The target is a cupin type-2 domain-containing protein from Flavihumibacter. The binder is an antibody Fv, a heavy-chain and a light-chain variable domain. Structures and outcomes alike are computed, not measured, so read every effect on binding as a prediction.

Target sequence: MLHLNDIPAKEFLPGLFGKMLHGESSTLGVWEIRKGAVIPEHSHVNEQITYITEGELQMTIGGKTTVFGPGNVQVIPPNVPHSGLALTDCRVIDSWTPVREAYR
Starting design: VH: QVQLEQSGAEVKKPGSSVKVSCKASGPNFIYHPLSWVRQAPGQGLEWMGRIFAVVGLANYAQKFQGRVTFTADKSTATSYMELRSLKSEDTAVYYCARMISDILIIIFDVWGLGTTVTVSS VL: DIVMTQSPLSLPVIPGEPASISCRSSQSLVKGSYYNLLDWYLQKPGQSPQLLIYLVSKLASGVPDRFSGSGSGTDFTLTISRVEAEDVGVYYCLQANHTPPFTFGGGTKLEIK

Computed backbone of the complex, before any changes:
Amino acid sequence: MLHLNDIPAKEFLPGLFGKMLHGESSTLGVWEIRKGAVIPEHSHVNEQITYITEGELQMTIGGKTTVFGPGNVQVIPPNVPHSGLALTDCRVIDSWTPVREAYR
Amino acid sequence: QVQLEQSGAEVKKPGSSVKVSCKASGPNFIYHPLSWVRQAPGQGLEWMGRIFAVVGLANYAQKFQGRVTFTADKSTATSYMELRSLKSEDTAVYYCARMISDILIIIFDVWGLGTTVTVSS
Amino acid sequence: DIVMTQSPLSLPVIPGEPASISCRSSQSLVKGSYYNLLDWYLQKPGQSPQLLIYLVSKLASGVPDRFSGSGSGTDFTLTISRVEAEDVGVYYCLQANHTPPFTFGGGTKLEIK
Repeated sequence: MLHLNDIPAKEFLPGLFGKMLHGESSTLGVWEIRKGAVIPEHSHVNEQITYITEGELQMTIGGKTTVFGPGNVQVIPPNVPHSGLALTDCRVIDSWTPVREAYR
Repeated sequence: QVQLEQSGAEVKKPGSSVKVSCKASGPNFIYHPLSWVRQAPGQGLEWMGRIFAVVGLANYAQKFQGRVTFTADKSTATSYMELRSLKSEDTAVYYCARMISDILIIIFDVWGLGTTVTVSS
Repeated sequence: DIVMTQSPLSLPVIPGEPASISCRSSQSLVKGSYYNLLDWYLQKPGQSPQLLIYLVSKLASGVPDRFSGSGSGTDFTLTISRVEAEDVGVYYCLQANHTPPFTFGGGTKLEIK
């Protein structure tokens, strides 16, 4: 059993601080995102499920822009391009299947 | 193995349009973005833009914005680049290139053989 | 747009000797990303470009270890420790620093003396 405090945080991009837990088949990411942080447009083979726990995150998914607030959940299908802009400080939980090798 | 098969050479007049095709052979066509890159005679490579075929979403270099359209047909595993209002300086070899386009890695890992487009009066 | 400047434009070499190609960006490639998304491509005579090096220094599959890449920020170098006849062609750097447009350097033609 791990506690999030035992997982080292990494600043993956400016203002994007993540803790990653890699299983055999999936990855769980716990993000703290600073207001104004930009998540560039990208795609990957992993199916992603995004859950906003705090703040407002503007996401563009497959060309459609929506503002996500606390309690919003979204499946991002494999290979669908997506980007983000934090309108406030945010806390976000992501899951990826298969394992998000790029973040190891 | 993925291979990209491009349509044949074209000779066009100024003011007309050209539509170049790029057909992927092998799996995963819808899983990878595709870039278009051109090379004028004796000159270097110029990135024109990319398309995420899974949703048909394209980004164009500013120089081509308004003159170029990328499309993709998932059923035939074929992408298209249409360049309109052709000028003599559009004479070039046009390449399609498959991408990995992720946060920590952006590469062109498979290239087509190129399509020569000649624009002359 | 980020401008990529390569030097030299032409690089004649004697087989067996080293070669070095410079690529300089108009702004730092770690601005906003912490990662230098800088690649090198080789276009052999009569062929399409092919990936040689990515992430500054990582060799693409099948690329011999006589090729290496280094640099960060604005200054990047491709080095060939011992040039072979099959290495002739035009070398291009590419910056793909997250947000389009992605831009190539002007190219360096490597040729055998």

Numbering counts straight along each chain, not by an antibody scheme.

The starting design sits mostly on its heavy chain. In CDR-H2, R50 forms a salt bridge with the target's E41, F52 lies over the target's E41, S43 and P81, and V54, V55 and L57 cover the loops around the target's G62, N79 and V80. In CDR-H3, S101 pairs backbone to backbone with the target's S43, D102 forms a salt bridge with the target's R100, I103 nestles among the target's L13, P40 and H42, and L104 meets the target's Y103. The light chain adds Y34, which hydrogen-bonds to the target's E11, and H98, which rests on the target's P40.

Each mutant starts from the template, the best design so far, and replaces it only if it is predicted to bind better.

## Heavy-chain R50Y, F52M and D102L

If heavy-chain R50Y, F52M and D102L were made together, would you call the result a stronger or weaker binder?

Prediction: Weaker, by a wide margin; the template stays. In the template, R50 and D102 hold salt bridges with the target's E41 and R100, while F52 covers E41, S43 and P81. The mutant's modelled pose is too uncertain to read new contacts. One likely factor is that Y50 and L102 carry no charge to answer E41 and R100, though the trial can't separate the three substitutions.

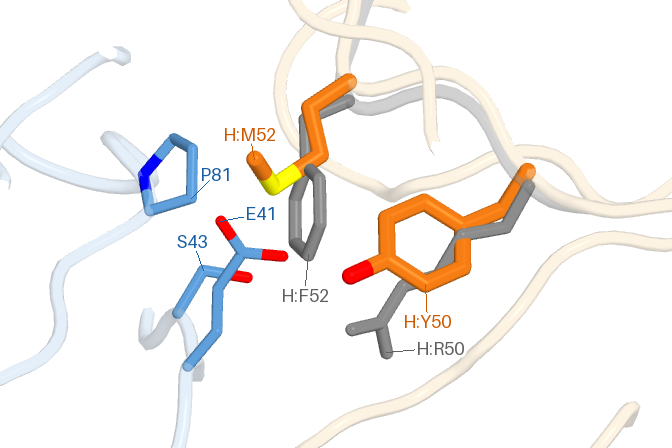
Heavy-chain R50Y and F52M laid onto the earlier pose, with old side chains gray, new ones orange, and the target's E41, S43 and P81 blue. Here and below, any dashes link polar atoms that lie close in one sampled model; only those that persist from model to model count as bonds in the text.

## Heavy-chain I103P

I would be grateful to learn whether the heavy-chain I103P mutant is expected to keep, gain or lose binding to the target.

Prediction: Likely to lose binding, so the template is unchanged. I103, in CDR-H3, packs against the target's L13, P40 and H42; P103 keeps only H42. Light-chain Y34 also loses its hydrogen bond and packing with the target's E11. Proline's compact ring probably fills this greasy pocket less well than isoleucine.

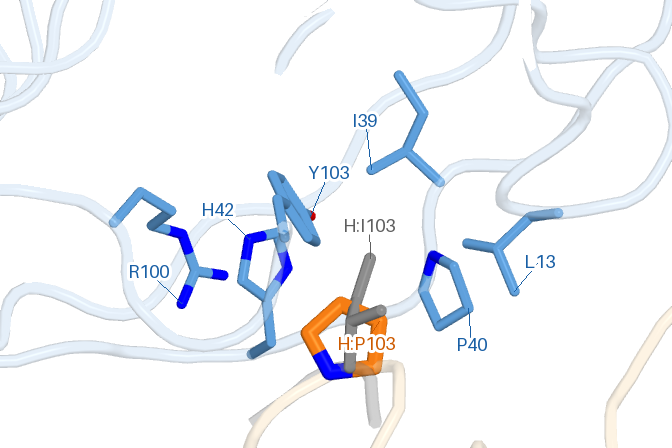
Heavy-chain I103P near the target's L13, P40 and H42.

## Heavy-chain V54L and L57G, light-chain G32Y

Assuming the mutant with heavy-chain V54L and L57G plus light-chain G32Y were built, would it beat the template at binding the target?

Prediction: Probably not; it would fall short, and the template stands. In CDR-H2, L54 trades V54's contact with the target's N79 for one with P81, and G57 gives up L57's packing on G63. In CDR-L1, Y32 only grazes the target's P14, much as G32 grazes L13 and P14. Losing the side chain at position 57 may contribute, but the substitutions come as a set.

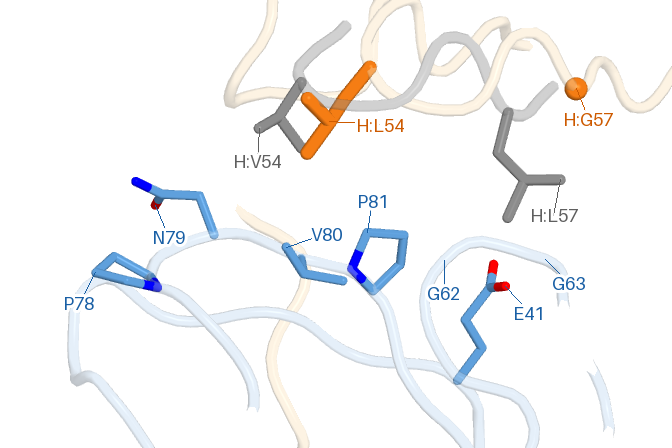
Heavy-chain V54L and L57G beside the target's G63, N79 and P81.

## Heavy-chain F52I, V55T and L104I

Before heavy-chain F52I, V55T and L104I go on the order sheet: do they hurt binding to the target?

Prediction: Yes, binding suffers badly, and the template holds its place. F52 covers the target's E41, S43 and P81, V55 packs on G62, V80 and P81, and L104 packs on Y103. No dependable pose emerges for the mutant, so its contacts can't be compared. A plausible factor is the loss of the aromatic ring at position 52, but the trial doesn't isolate it.

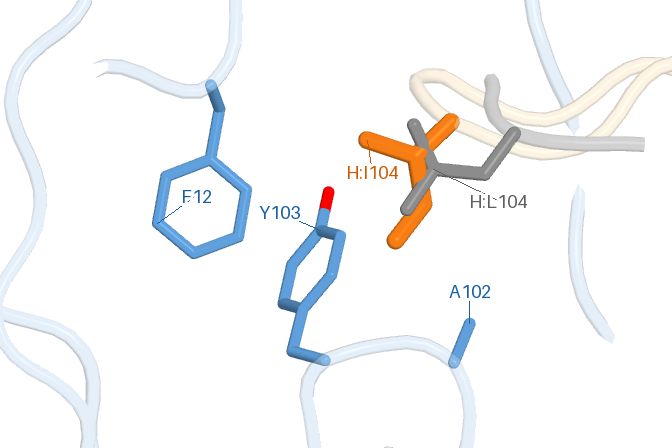
Heavy-chain L104I near the target's F12, A102 and Y103.

## Heavy-chain P33T, light-chain S33D and Y34M

Does combining heavy-chain P33T with light-chain S33D and Y34M give better affinity for the target than the template has?

Prediction: No, about equal affinity; the template is kept. Heavy-chain T33, like P33, just grazes the target's S43. Light-chain D33 packs on the target's E11 but sets one negative charge near another, and M34 loses all of Y34's contacts with E11, L13 and P14. Heavy-chain I103 gains packing on the target's Y103, which may offset some of that loss.

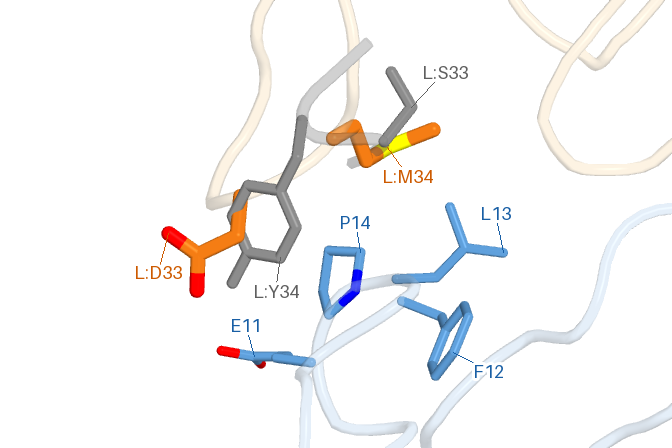
Light-chain S33D and Y34M near the target's E11, L13 and P14.

## Heavy-chain F52I

Judge the heavy-chain F52I mutant: does predicted binding to the target drop?

Prediction: Yes, it drops, and the template remains. This tests position 52 on its own. F52 packs firmly on the target's E41, S43 and P81, whereas I52 makes only slight contact with E41 and P81. Light-chain Y34 also loses its contacts with E11. Isoleucine is smaller and has no aromatic ring, which likely leaves this patch poorly covered.

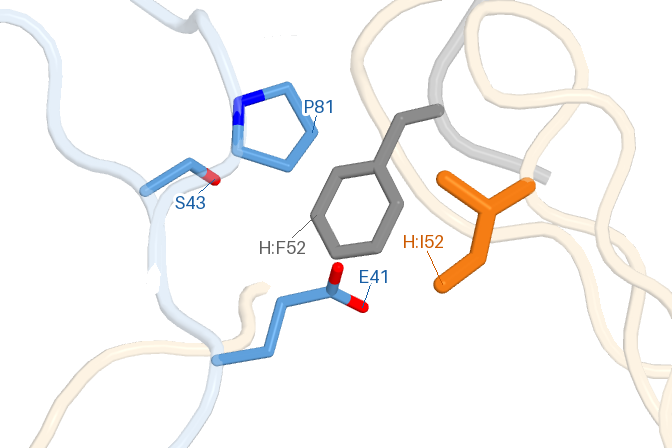
Heavy-chain F52I over the target's E41, S43 and P81.

## Light-chain G32I

If light-chain G32I were made, would you call the result a stronger or weaker binder?

Prediction: Stronger, and this mutant becomes the template. The contacts don't explain why. In CDR-L1, G32 lightly touches the target's L13 and P14, while I32 lightly touches P14 and P40, and heavy-chain L104 even loses its packing on the target's Y103. A greasy side chain may simply suit this nonpolar neighborhood better than none.

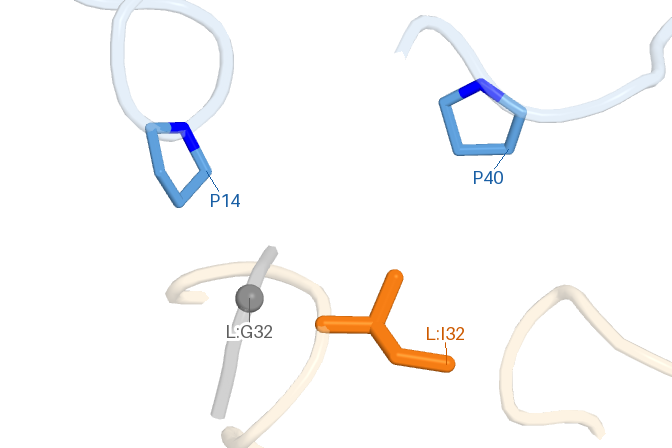
Light-chain G32I near the target's P14 and P40.

## Heavy-chain D102K and I103V, light-chain S33N

Is the mutant with heavy-chain D102K and I103V plus light-chain S33N expected to keep, gain or lose binding to the target?

Prediction: Likely to lose a great deal of binding, so the template carries on. D102 forms a salt bridge with the target's R100, and I103 now packs on L13, P40, H42 and Y103; light-chain S33 has only faint contacts. The mutant's pose is too uncertain to read. K102 would set a positive charge against R100's, a probable source of trouble, though the trial doesn't isolate it.

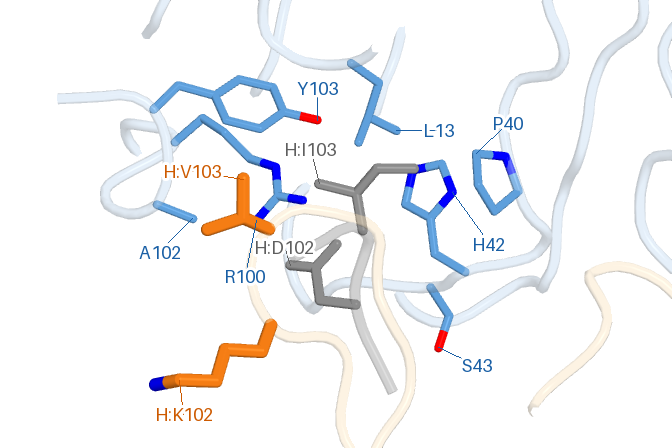
Heavy-chain D102K and I103V near the target's L13, H42, R100 and Y103.

## Heavy-chain R50K

Assuming the heavy-chain R50K mutant were built, would it beat the template at binding the target?

Prediction: Probably not; they'd be even, and the template is retained. K50 keeps the salt bridge with the target's E41, and light-chain Y34 gains packing on the target's F12. The positive charge seems to matter more here than which side chain carries it.

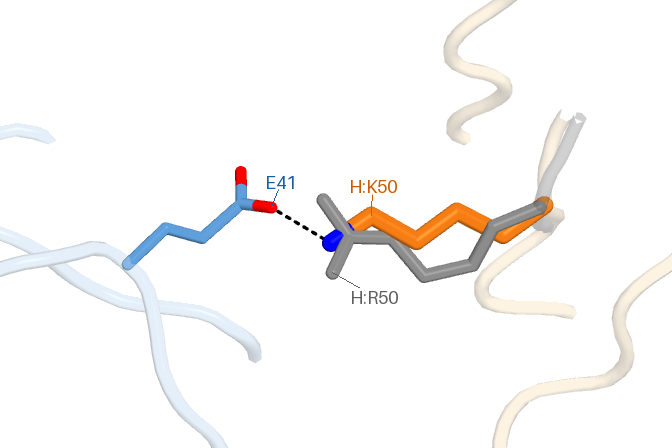
Heavy-chain R50K facing the target's E41.

## Heavy-chain V54A, S101N and I103L

Before heavy-chain V54A, S101N and I103L go on the order sheet: do they hurt binding to the target?

Prediction: No, they actually help, and the trio moves into the template. A54 still packs on the target's N79, and N101 keeps the backbone pairing with S43. L103 holds L13 and H42 but drops P40 and Y103. The contact changes don't account for the gain, and credit can't be divided among the three.

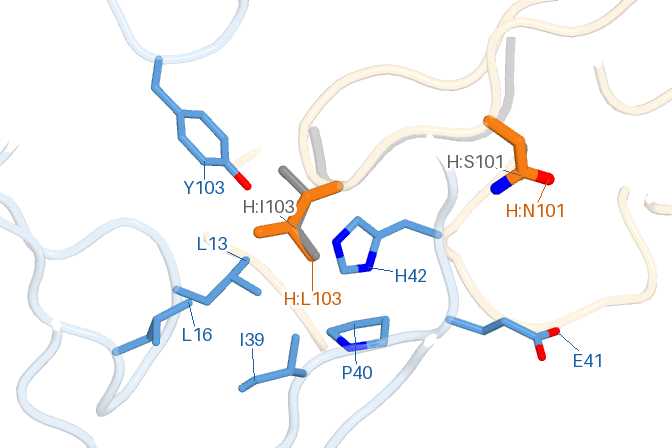
Heavy-chain S101N and I103L near the target's L13, P40, H42 and Y103.

## Heavy-chain N59L, N101E and L104M

Does the set of heavy-chain N59L, N101E and L104M give better affinity for the target than the template has?

Prediction: No, poorer affinity, and the template is untouched. L59 loses N59's faint touch on the target's E41, while E101 keeps the backbone pairing with S43. M104 packs on the target's Y103, which L104 only brushes, and L103 gains I39 and P40. The contacts look no poorer overall, so they don't explain the result. One possibility is that E101 adds negative charge to a region where the target already has E41.

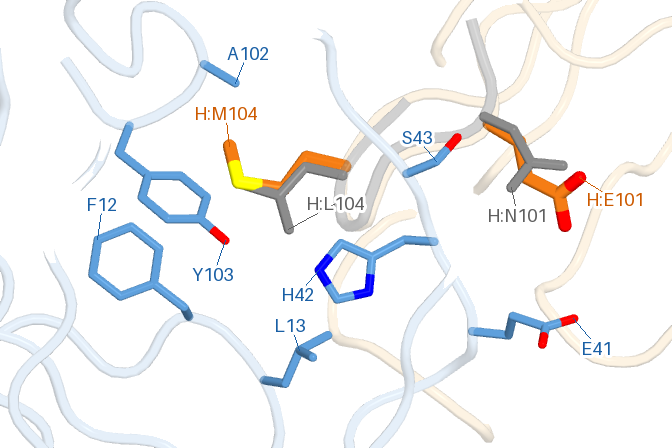
Heavy-chain N101E and L104M near the target's E41, S43 and Y103.

## Heavy-chain A54D, V55E and D102Q

Judge the mutant with heavy-chain A54D, V55E and D102Q: does predicted binding to the target drop?

Prediction: Yes, it drops steeply, and the template stays put. A54 packs on the target's N79, V55 on V80 and P81, and D102 pairs with R100. The mutant yields no reliable pose. E55 would place a charge against the nonpolar V80 and P81, a likely penalty, but one of three simultaneous changes.

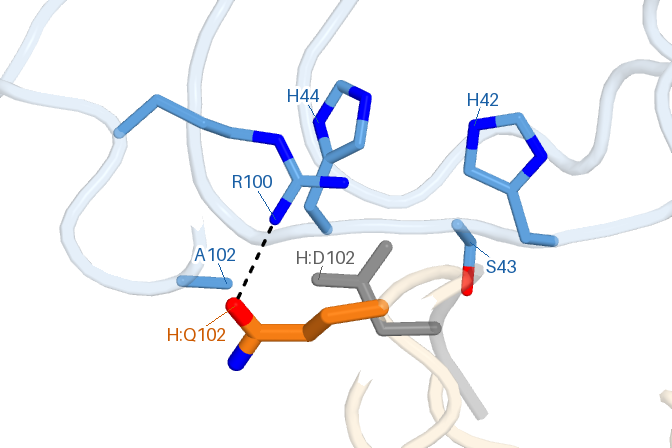
Heavy-chain D102Q near the target's R100.

## Heavy-chain H32G, light-chain V56G and P100L

If heavy-chain H32G were combined with light-chain V56G and P100L, would you call the result a stronger or weaker binder?

Prediction: Stronger, and all three substitutions enter the template. In CDR-H1, H32 skims the target's V45 and G32 skims N79. Light-chain positions 56 and 100 touch nothing on the target before or after. Elsewhere, heavy-chain L103 gains P40, L104 gains F12, and light-chain I32 gains L13, while light-chain Y34 loses its hydrogen bond to E11 and its packing on P14. The added nonpolar packing may outweigh that loss, but no single substitution earns the credit.

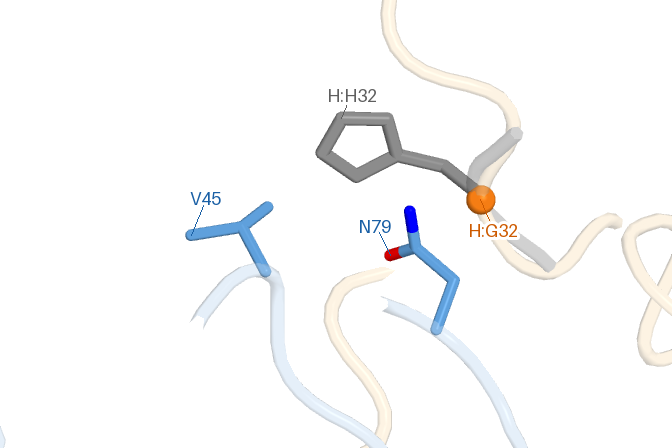
Heavy-chain H32G near the target's V45 and N79.

## Heavy-chain Y31G, A54S and N101D

Is the mutant with heavy-chain Y31G, A54S and N101D expected to keep, gain or lose binding to the target?

Prediction: Likely to lose much of its binding; the template remains in place. In CDR-H1, Y31's backbone hydrogen-bonds to the target's N79, and G31 merely grazes it. S54 still packs on N79 and adds a side-chain hydrogen bond to its backbone, and D101 keeps the pairing with S43. Glycine's flexibility may loosen CDR-H1, though the three changes aren't separated.

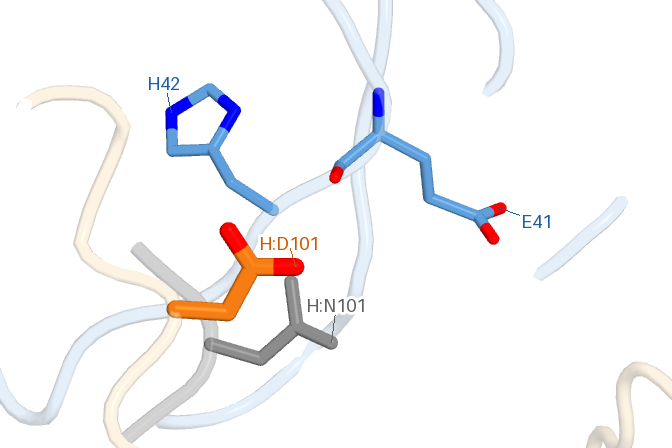
Heavy-chain N101D near the target's E41 and H42.

## Heavy-chain R50S, F52I and L57V

Assuming the heavy-chain R50S, F52I and L57V mutant were built, would it beat the template at binding the target?

Prediction: Probably not; it would fall far short, and the template persists. R50 pairs with the target's E41, F52 covers E41, S43 and P81, and L57 packs on G62. The mutant's pose can't be trusted for contacts. Serine's lack of charge probably leaves E41 without a partner, on top of the F52I change already predicted to weaken binding alone.

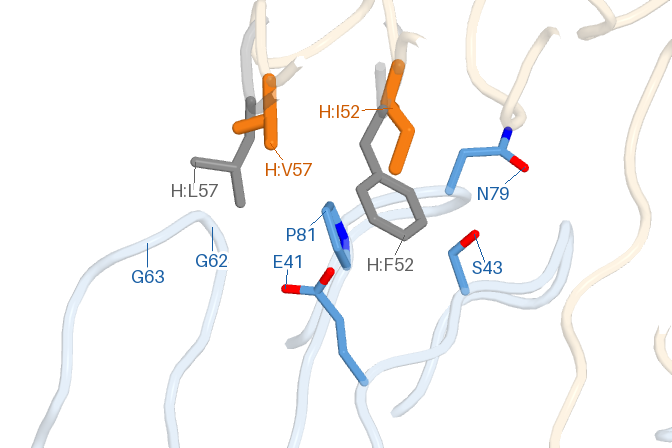
Heavy-chain F52I and L57V near the target's E41, G62 and P81.

## Heavy-chain R50G and L103Y, light-chain Y34F

Before heavy-chain R50G and L103Y plus light-chain Y34F go on the order sheet: do they hurt binding to the target?

Prediction: Yes, binding suffers heavily, and the template survives. G50 has no contact with the target, so the salt bridge to E41 is gone. Heavy-chain Y103 keeps L13 and H42, loses P40, and both packs on and hydrogen-bonds to the target's Y103. Light-chain F34 packs on E11, L13 and P14, where Y34 only skims K10, but light-chain I32 loses L13. The new contacts apparently can't make up for the lost charge pair, though the bundle leaves room for doubt.

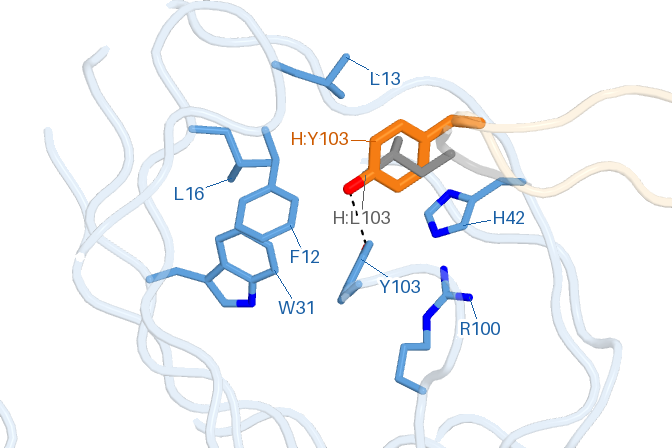
Heavy-chain L103Y near the target's L13, H42 and Y103.

## Heavy-chain R50N and F52L, light-chain S33D

Does joining heavy-chain R50N and F52L with light-chain S33D give better affinity for the target than the template has?

Prediction: No, far poorer affinity, and the template is not replaced. N50 makes no steady contact, L52 keeps only P81 of F52's three partners, and light-chain D33 loses S33's faint touches on K10 and E11. Heavy-chain V55 swaps V80 for G62, while N101 gains packing on H42 and a side-chain hydrogen bond to E41's backbone. Uncharged N50 can't replace R50's salt bridge, a likely but unisolated cause.

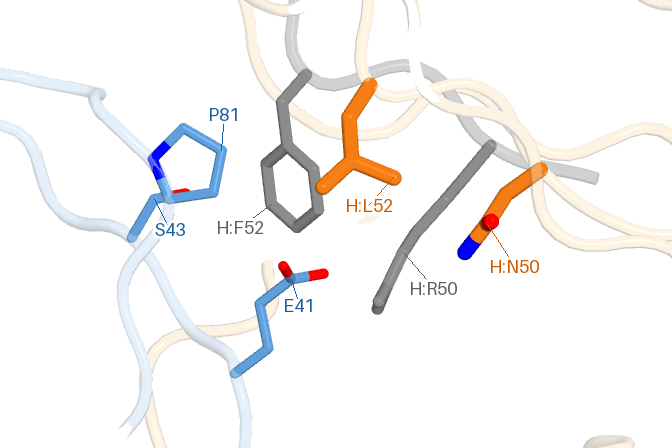
Heavy-chain R50N and F52L near the target's E41, S43 and P81.

## The best design

The best design is the template that came out of the H32G, V56G and P100L trial. It carries heavy-chain H32G, V54A, S101N and I103L and light-chain G32I, V56G and P100L, and it is predicted to bind far better than the starting design.

Best design: VH: QVQLEQSGAEVKKPGSSVKVSCKASGPNFIYGPLSWVRQAPGQGLEWMGRIFAAVGLANYAQKFQGRVTFTADKSTATSYMELRSLKSEDTAVYYCARMINDLLIIIFDVWGLGTTVTVSS VL: DIVMTQSPLSLPVIPGEPASISCRSSQSLVKISYYNLLDWYLQKPGQSPQLLIYLGSKLASGVPDRFSGSGSGTDFTLTISRVEAEDVGVYYCLQANHTLPFTFGGGTKLEIK

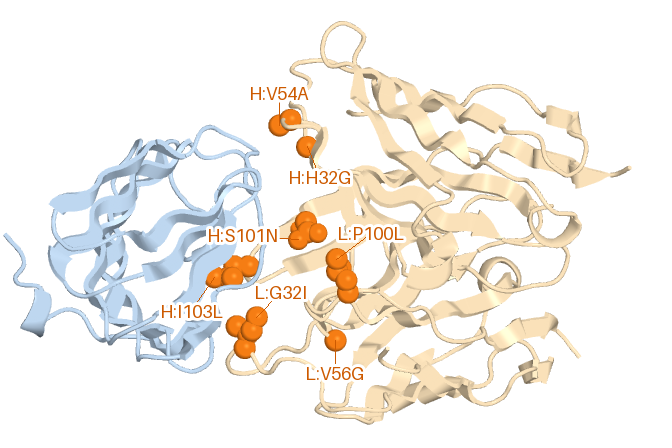
The whole complex, with the target pale blue, the binder pale orange, and side chains that differ from the start shown as orange spheres.

## What this target wants from a binder

The predictions favor a heavy-chain interface built on charge pairs and greasy packing. Position 50 wants a positive charge facing the target's E41: lysine matches arginine, while every uncharged replacement appears in a much weaker mutant. Position 102 seems to want a negative charge facing the target's R100, though its replacements were only tried in groups.

Position 52 favors phenylalanine; isoleucine alone weakens predicted binding, and leucine and methionine appear only in losing groups. Position 103 suits isoleucine or leucine among the target's L13, P40 and H42. Proline alone is worse there, and valine and tyrosine fare badly in company.

The evidence is softer elsewhere. Alanine at 54 belongs to a winning set, and keeping V55, L57 and L104 looks prudent, since changes there occur only in losing groups. At 101, asparagine sits in a winning set, while both acidic replacements sit in losing ones. On the light chain, isoleucine at 32 helps by itself, while Y34 looks less critical, since a mutant without its contacts roughly holds even.

Above all, avoid stripping the charges that face E41 and R100, shrinking the aromatic at 52, or putting charge against the nonpolar V80 and P81.